The target is uridine kinase from Clostridia.

Target sequence: MEQGNDVFARIDGLLKSRGRVVIAIDGQSGAGKTTLAGLLADRYGARVLHGDDYFPRPGHRHDPGQLAGVNLDVARFLQEIIHPLEEDRDIYTRSFDCKNNRLLPPRHLPFTPVSILEGSYCLHPSFGPYYDLAVFLQVDPAVQRARLQARYDAPRFQRATEEWIPMENAYFSSLNIPEKCDFILTMA

Starting minibinder: MIRVRIEIKASEEELREARRREGREIRPFRVYVNGRLRVVYEFEAEDLEEGMLLALQAPSLVARQ

Predicted structure:
């Protein structure tokens, strides 16, 4: 009997045929990317990589190699995340501590047969086809607003509404990101 | 309750299979995005985690009927 075509079946099949799987989860802020990554990680014992750890550092938003309209420290993201994922290496991630304006000490993430990278912008074409499976998460605008309003203080909520969300939406639409994904989830 | 929707890229074969397996509780339907076919499953769930777990298994849940 043929395996179903659900997400778990796709991952299981890729593991059997390739011995390893990289899952990319892109999507809207407030859509539940971290929750989905956690569920998958619990099932597969997977390491999880978070795009929020690679927010552009102050004073580096115009460095060579930065991508316009992409809210990631692109050089660090490529070096510390994308290239090691492509090469099945252990990952040594350095989160940026915005409060103290410094990079934290490296955290070691040993190789696991399933790796999950979740974060807006992680499917930008400039990063190449490092992933085996792509999932896009969407959320109704009213639900998104409510979740972000509950999560952020007023200044951050205003920045999310005025800067972060419009940047994400421009990226999703101009590069047809949802259409590139194997699965699109909308949680209302 | 939350509303859950999962869209899956589909071939003609997968669409025919989904229609053959259509169940009473979860009914796939088709949608075209930029001329490309997708099979869509919609349902309600009690919370986010349950909704995600059901969505991750939606084609298989239909097949069990």
């Amino acid at each position: 009997m043929e395996q179903g075509n659900d997400v778990f079946a796709r991952i299981d099949g890729l593991l059997k045929s390739r011995g390893r799987v990289v899952i990319a989860i892109d999507g809207q802020s407030g859509a539940g990317k971290t929750t989905l990554a956690g569920l998958l990680a619990d099932r597969y014992g997977a390491r999880v990589l978070h795009g929020d750890d690679y927010f552009p550092r102050p004073g580096h938003r115009h460095d060579p190699g930065q991508l316009a309209g992409v809210n990631l420290d692109v050089a660090r993201f490529l070096q510390e995340i994308i290239h090691p994922l492509e090469e099945d290496r252990d990952i040594y991630t350095r989160s940026f501590d915005c409060k103290n304006n410094r990079l934290l000490p490296p955290r070691h993430l040993p190789f696991t047969p399933v790796s999950i990278l979740e974060g807006s912008y992680c499917l930008h074409p400039s990063f190449g086809p490092y992933y085996d499976l792509a999932v896009f998460l969407q959320v109704d605008p009213a639900v998104q607003r409510a979740r972000l309003q509950a999560r952020y203080d007023a200044p951050r909520f205003q920045r999310a509404t005025e800067e972060w969300i419009p940047m994400e939406n421009a990226y999703f639409s101009s590069l047809n990101i949802p259409e590139k994904c194997d699965f699109i989830l909308t949680m209302a | 309750m939350i509303r859950v929707r999962i869209e899956i890229k589909a071939s003609e074969e997968e669409l025919r299979e989904a229609r053959r397996r259509e169940g009473r509780e979860i009914r796939p339907f088709r949608v075209y995005v930029n001329g490309r076919l997708r099979v869509v499953y919609e349902f309600e769930a009690e919370d986010l985690e349950e909704g995600m777990l059901l969505a991750l298994q939606a084609p298989s849940l239909v097949a069990r009927q």

Nothing here is measured in a lab: the structures are computed, and each effect is judged from the predicted interface.

Does the swap S60N make the binder less effective at binding the target? No, it is predicted to be about equally effective. On the binder's second helix, serine and asparagine both hydrogen-bond to target Asp6, so one polar group stands in for another. The starting sequence remains the working design.

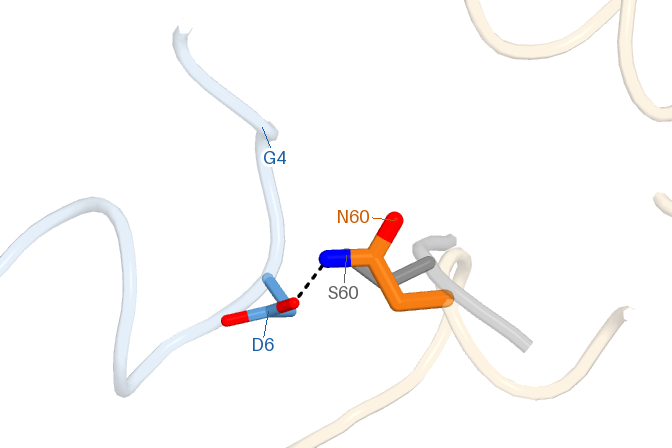
S60N near target Gly4 and Asp6, with the old side chain gray, the new one orange and target residues blue. Throughout, dashed lines are the polar contacts of just the one model drawn; the description keeps to bonds found in a majority of the models.

Do R3T, K9D, E14L and P59L make this a better binder? No, a far worse one in prediction, and all are dropped. Beforehand, binder Arg3 and Lys9 hydrogen-bond to the backbone of target Ala188 and Glu179, while binder Pro59 rests against target Asn5 and Asp6. The variant cannot be placed reliably, so there are no new contacts to explain the loss.

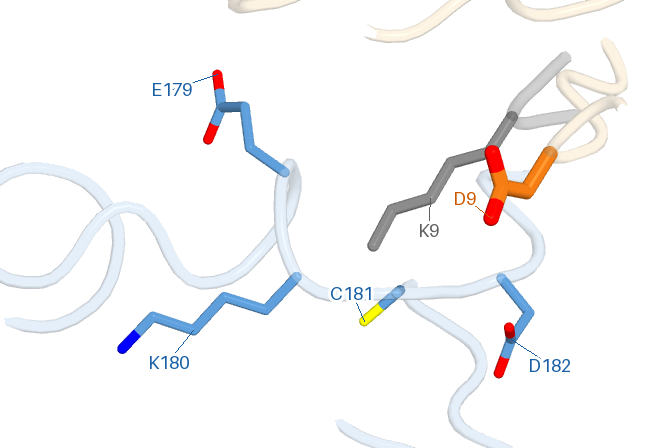
K9D with target Glu179, Lys180, Cys181 and Asp182.

Do I6V, E14H, E49D and L56F make the association less stable? Yes, the modelled association weakens, and the working design stands. The binder's shorter Val6 loses target Phe183, and its shorter Asp49 only grazes target Leu39. Those losses may outweigh the new packing of binder His14 on target Asn5 and binder Phe56 on target Leu185.

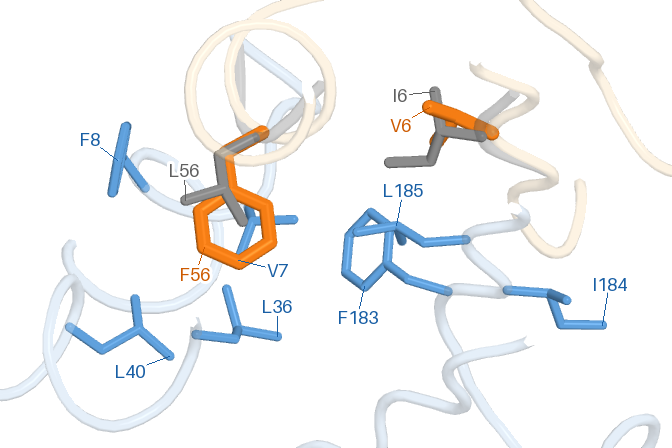
L56F and I6V with target Val7, Phe8, Leu36, Phe183 and Leu185.

Would a variant with I6M, R38I, Q57H and S60M outcompete the working design? No, it is expected to lose, and is set aside. Binder Met6 adds packing on target Leu185, but binder Met60 gives up the hydrogen bond to target Asp6, and binder Asn34 loses its bond to target Glu179. The missing polar contacts are a possible cause.

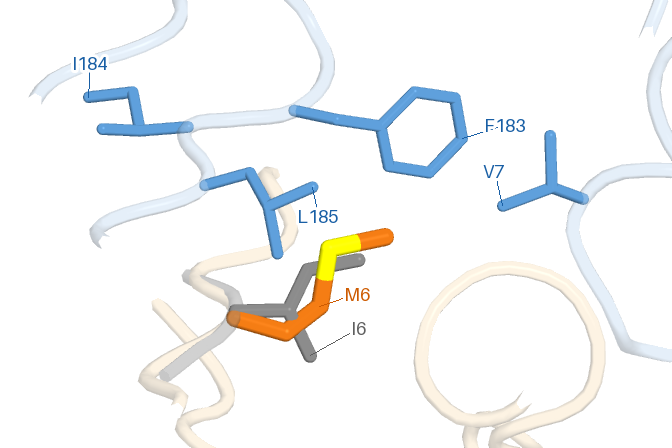
I6M with target Val7, Phe183, Ile184 and Leu185.

Now, R36P: good idea or bad idea for binding? Good idea: predicted affinity rises sharply, and the swap enters the working design. Neither residue at this binder loop position has a lasting contact with the target. Elsewhere, binder Arg5 gains a hydrogen bond and packing with target Thr186, while binder Glu7 loses its packing on target Ile184 and binder Asn34 its bond to target Glu179. Proline restricts the backbone and may help seat the strands, though the contacts alone do not explain so large a gain.

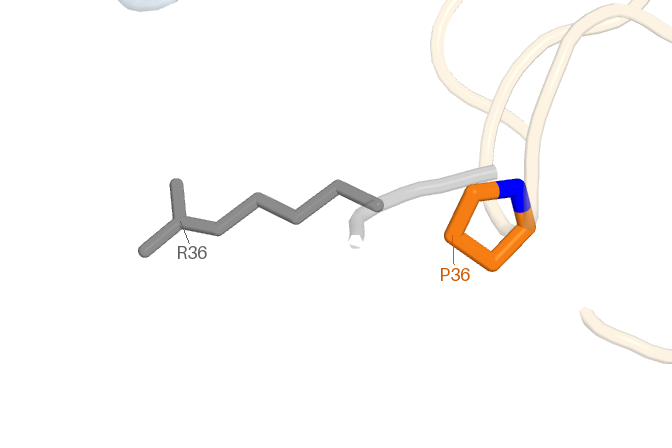
R36P, with the old binder laid onto the new pose and no target residue near enough to draw.

Does R3E leave the binder less effective? No, computed binding is about the same, and Arg3 stays. In the working design, this first-strand arginine forms a salt bridge with target Asp140. Glutamate loses the bridge but keeps the backbone hydrogen bond to target Ala188, suggesting that the charge matters little.

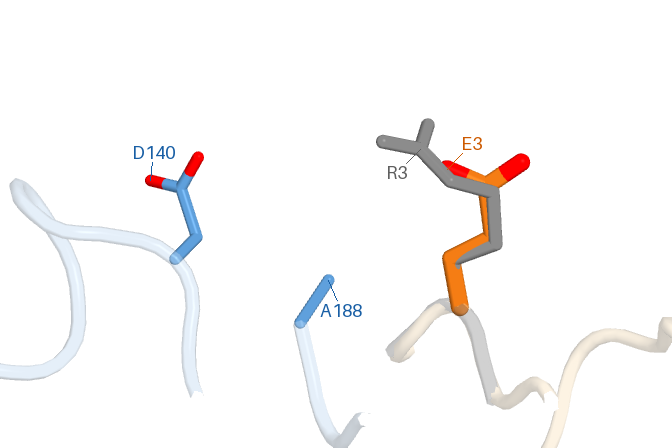
R3E with target Asp140 and Ala188.

Does R3S make a better binder? No, it is predicted to be little different, and is not kept. Serine likewise gives up target Asp140 while holding the backbone bond to Ala188, which needs no particular side chain. Binder Arg5 also loosens its hold on target Thr186, and binder Glu14 loses a hydrogen bond to target Asn5, at no evident cost.

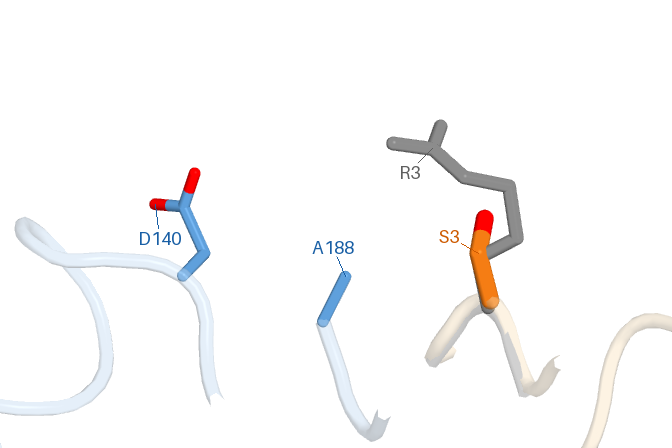
R3S with target Asp140 and Ala188.

Do E49L, L53D, Q57Y and S60H destabilize the association? Yes, the predicted complex is far less stable, and these second-helix swaps are discarded. Binder Asp53 puts a charge where leucine lay against target Leu39, binder His60 loses the bond to target Asp6, and binder Met52 slips off target Met187. A carboxylate beside a hydrophobic surface is plausibly costly, and a new hydrogen bond from binder Tyr57 to target Arg43 does not rescue the round.

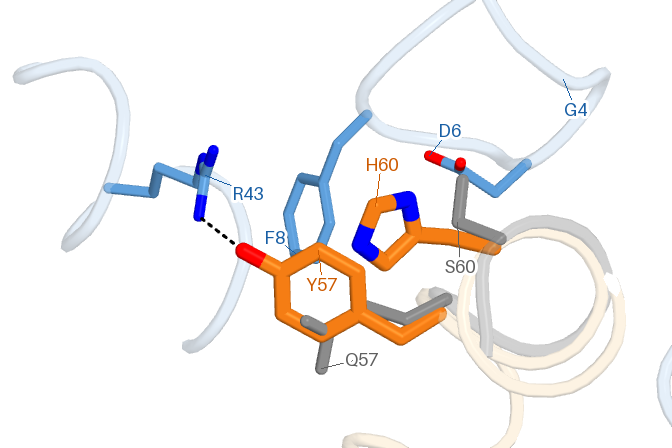
Q57Y and S60H with target Gly4, Asp6, Phe8 and Arg43.

Would a variant with R5I, K9Y, R38K and M52W beat the working design to the target? No, it is expected to lose by a wide margin, so nothing carries forward. Binder positions 9 and 38 lose their hydrogen bonds around target Glu179 to Asp182, and binder Trp52 misses target Gly32 and Thr35, which methionine reaches. The pose shifts, breaking the first strand's backbone bonds to target Thr186 and Ala188. Tryptophan's bulk, the lost polar anchors or both could be responsible.

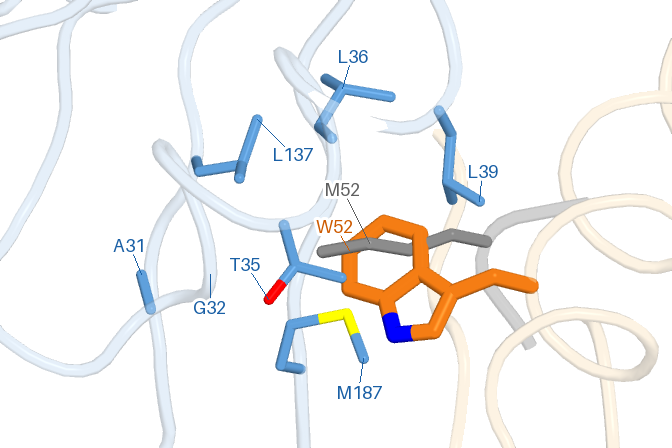
M52W with target Gly32, Thr35, Leu36, Leu39 and Met187.

What about I6A, L56M, A58I and A63F: good idea or bad? Bad idea: predicted binding drops steeply, and the working design is unchanged. Binder Ala6 still meets target Phe183, binder Met56 trades target Leu40 for Phe183, and binder positions 58 and 63 stay peripheral. Binder Arg5 loses some contact with target Thr186, and binder Met52 leaves target Met187. Alanine may underfill the interface, but this round cannot single it out.

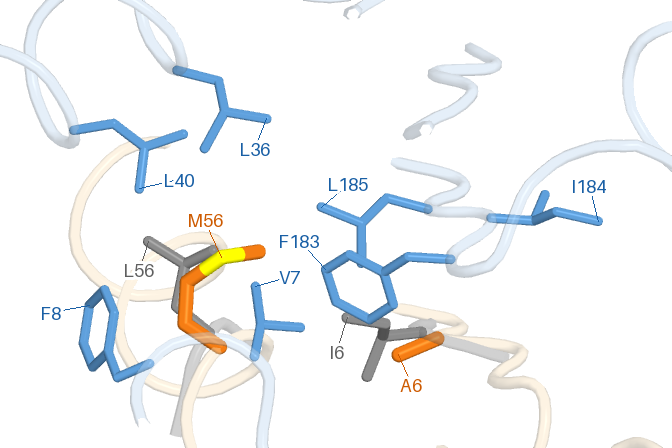
L56M and I6A with target Val7, Phe8, Leu36, Leu40 and Phe183.

Do I2P, K9R, L56M and S60R render the binder less effective? No, it is modelled as about equally effective, and the set is not adopted. Binder Arg9 and Arg60 form salt bridges with target Asp182 and Asp6, respectively. Meanwhile, binder Pro2, Leu53 and Met56 give up packing on target Ala188, Leu39 and Leu40, so gains and losses may cancel.

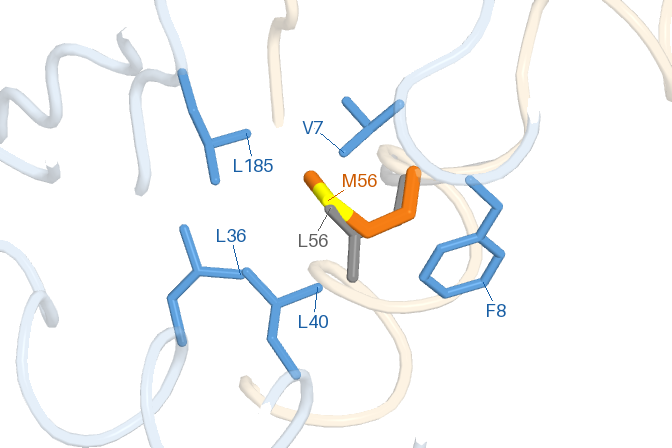
L56M with target Val7, Phe8, Leu36, Leu40 and Leu185.

Does I6Y improve the binder? No, the prediction is worse, and isoleucine stays on the first strand. Tyrosine reaches target Leu185 as well as Phe183, but binder Arg5 loses packing and a hydrogen bond at target Thr186, and binder Lys9 loses its bond to target Arg10. Despite small gains at target Asn5 and Asp6, the larger ring may disturb how the strand lies.

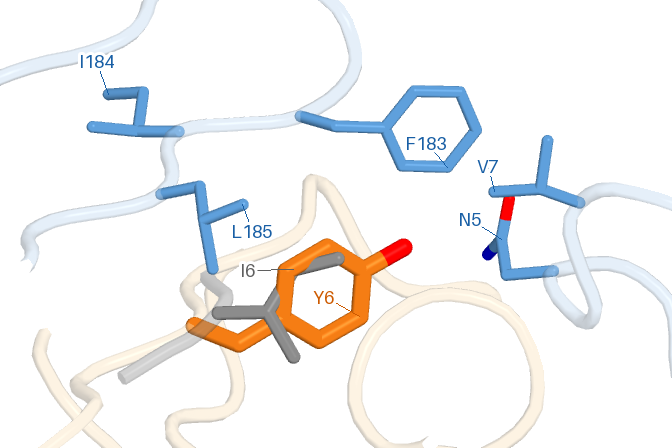
I6Y with target Asn5, Val7, Phe183 and Leu185.

Does I2L make the association less stable? No, computed stability is about the same, and Ile2 is retained. Near the start of the binder's first strand, leucine leans on target Met187 instead of Ala188, while binder Met52 moves from target Met187 to Leu185. This looks like an even exchange of hydrophobic contacts.

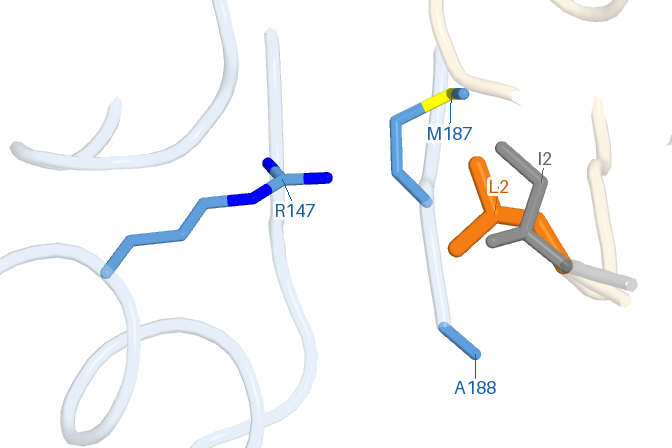
I2L with target Arg147, Met187 and Ala188.

Would a variant with A10S, N34K, L56M and S60R outcompete the working design? Yes, it is predicted to, and it becomes the new working design. Binder Arg60 turns the hydrogen bond with target Asp6 into a salt bridge, and binder Met56 keeps target Val7, Phe8 and Leu36 while releasing Leu40. Binder Glu7 regains packing on target Ile184, and binder Leu53 leaves target Leu39. The binder's Ser10 and Lys34 hardly engage the target, yet L56M and S60R brought no net gain in different company earlier, so the credit belongs to the combination.

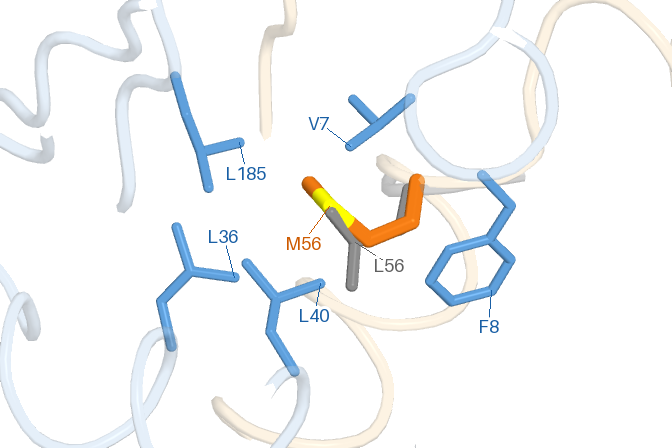
L56M among target Val7, Phe8, Leu36, Leu40 and Leu185.

And L48E: good idea or bad for binding? Neither, really: predicted binding holds steady, and leucine stays. On the binder's second helix, Leu48 lies against target Thr35 and Met187. Glutamate keeps the Met187 contact, hydrogen-bonds to Thr35 and forms a salt bridge with target Arg147, perhaps just repaying the cost of taking a charge partly out of water.

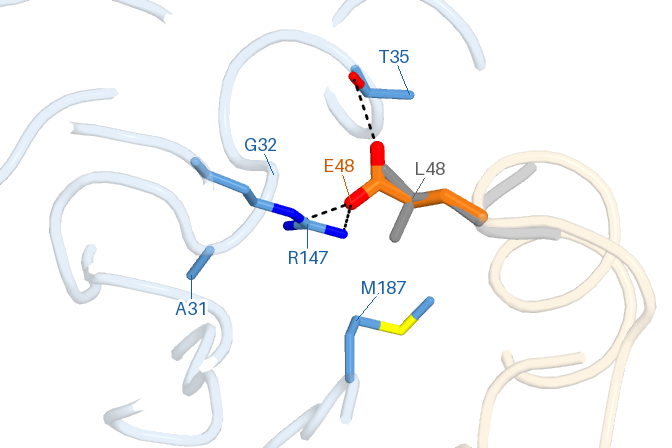
L48E with target Thr35, Arg147 and Met187.

The best design overall carries A10S, N34K, R36P, L56M and S60R. It is predicted to bind far better than the start, with a confidently modelled interface.

Final sequence: MIRVRIEIKSSEEELREARRREGREIRPFRVYVKGPLRVVYEFEAEDLEEGMLLAMQAPRLVARQ

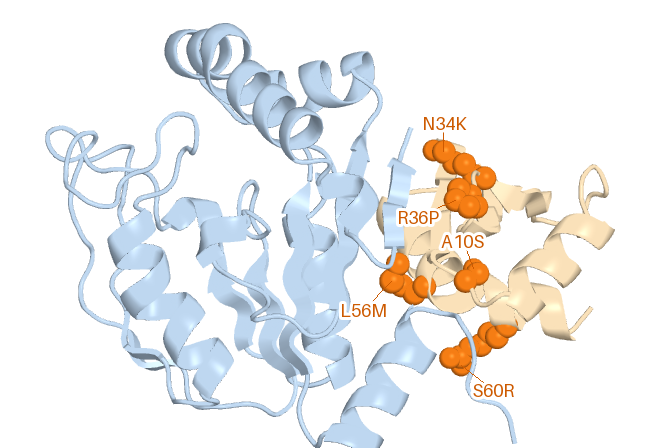
The final complex, with the target pale blue, the binder pale orange and side chains that differ from the start as orange spheres.

So what does this target want? The predictions favor a binder strand whose backbone at positions 3, 5, 7 and 9 pairs with target Ala188, Thr186, Ile184 and Asp182. Hydrophobic binder Val4 covers target Met187, and binder Ile6 and Ile8 cover target Phe183. Long hydrogen-bond donors, binder Lys9 and Arg38, reach the target backbone around Glu179, and proline is favored in the loop at binder position 36.

On the second helix, the predictions favor flexible hydrophobic residues at binder positions 52 and 56, against target Val7, Phe8, Leu36 and Leu39, and a hydrogen-bonding or positive partner for target Asp6 at position 60. Binder positions 2, 3 and 48 tolerate the single swaps tried. Tyrosine at binder position 6 is disfavored. Less certainly, because they come only in groups, so are small residues at 6, aspartate at 9 or 53, and bulky rings at 9 or 52.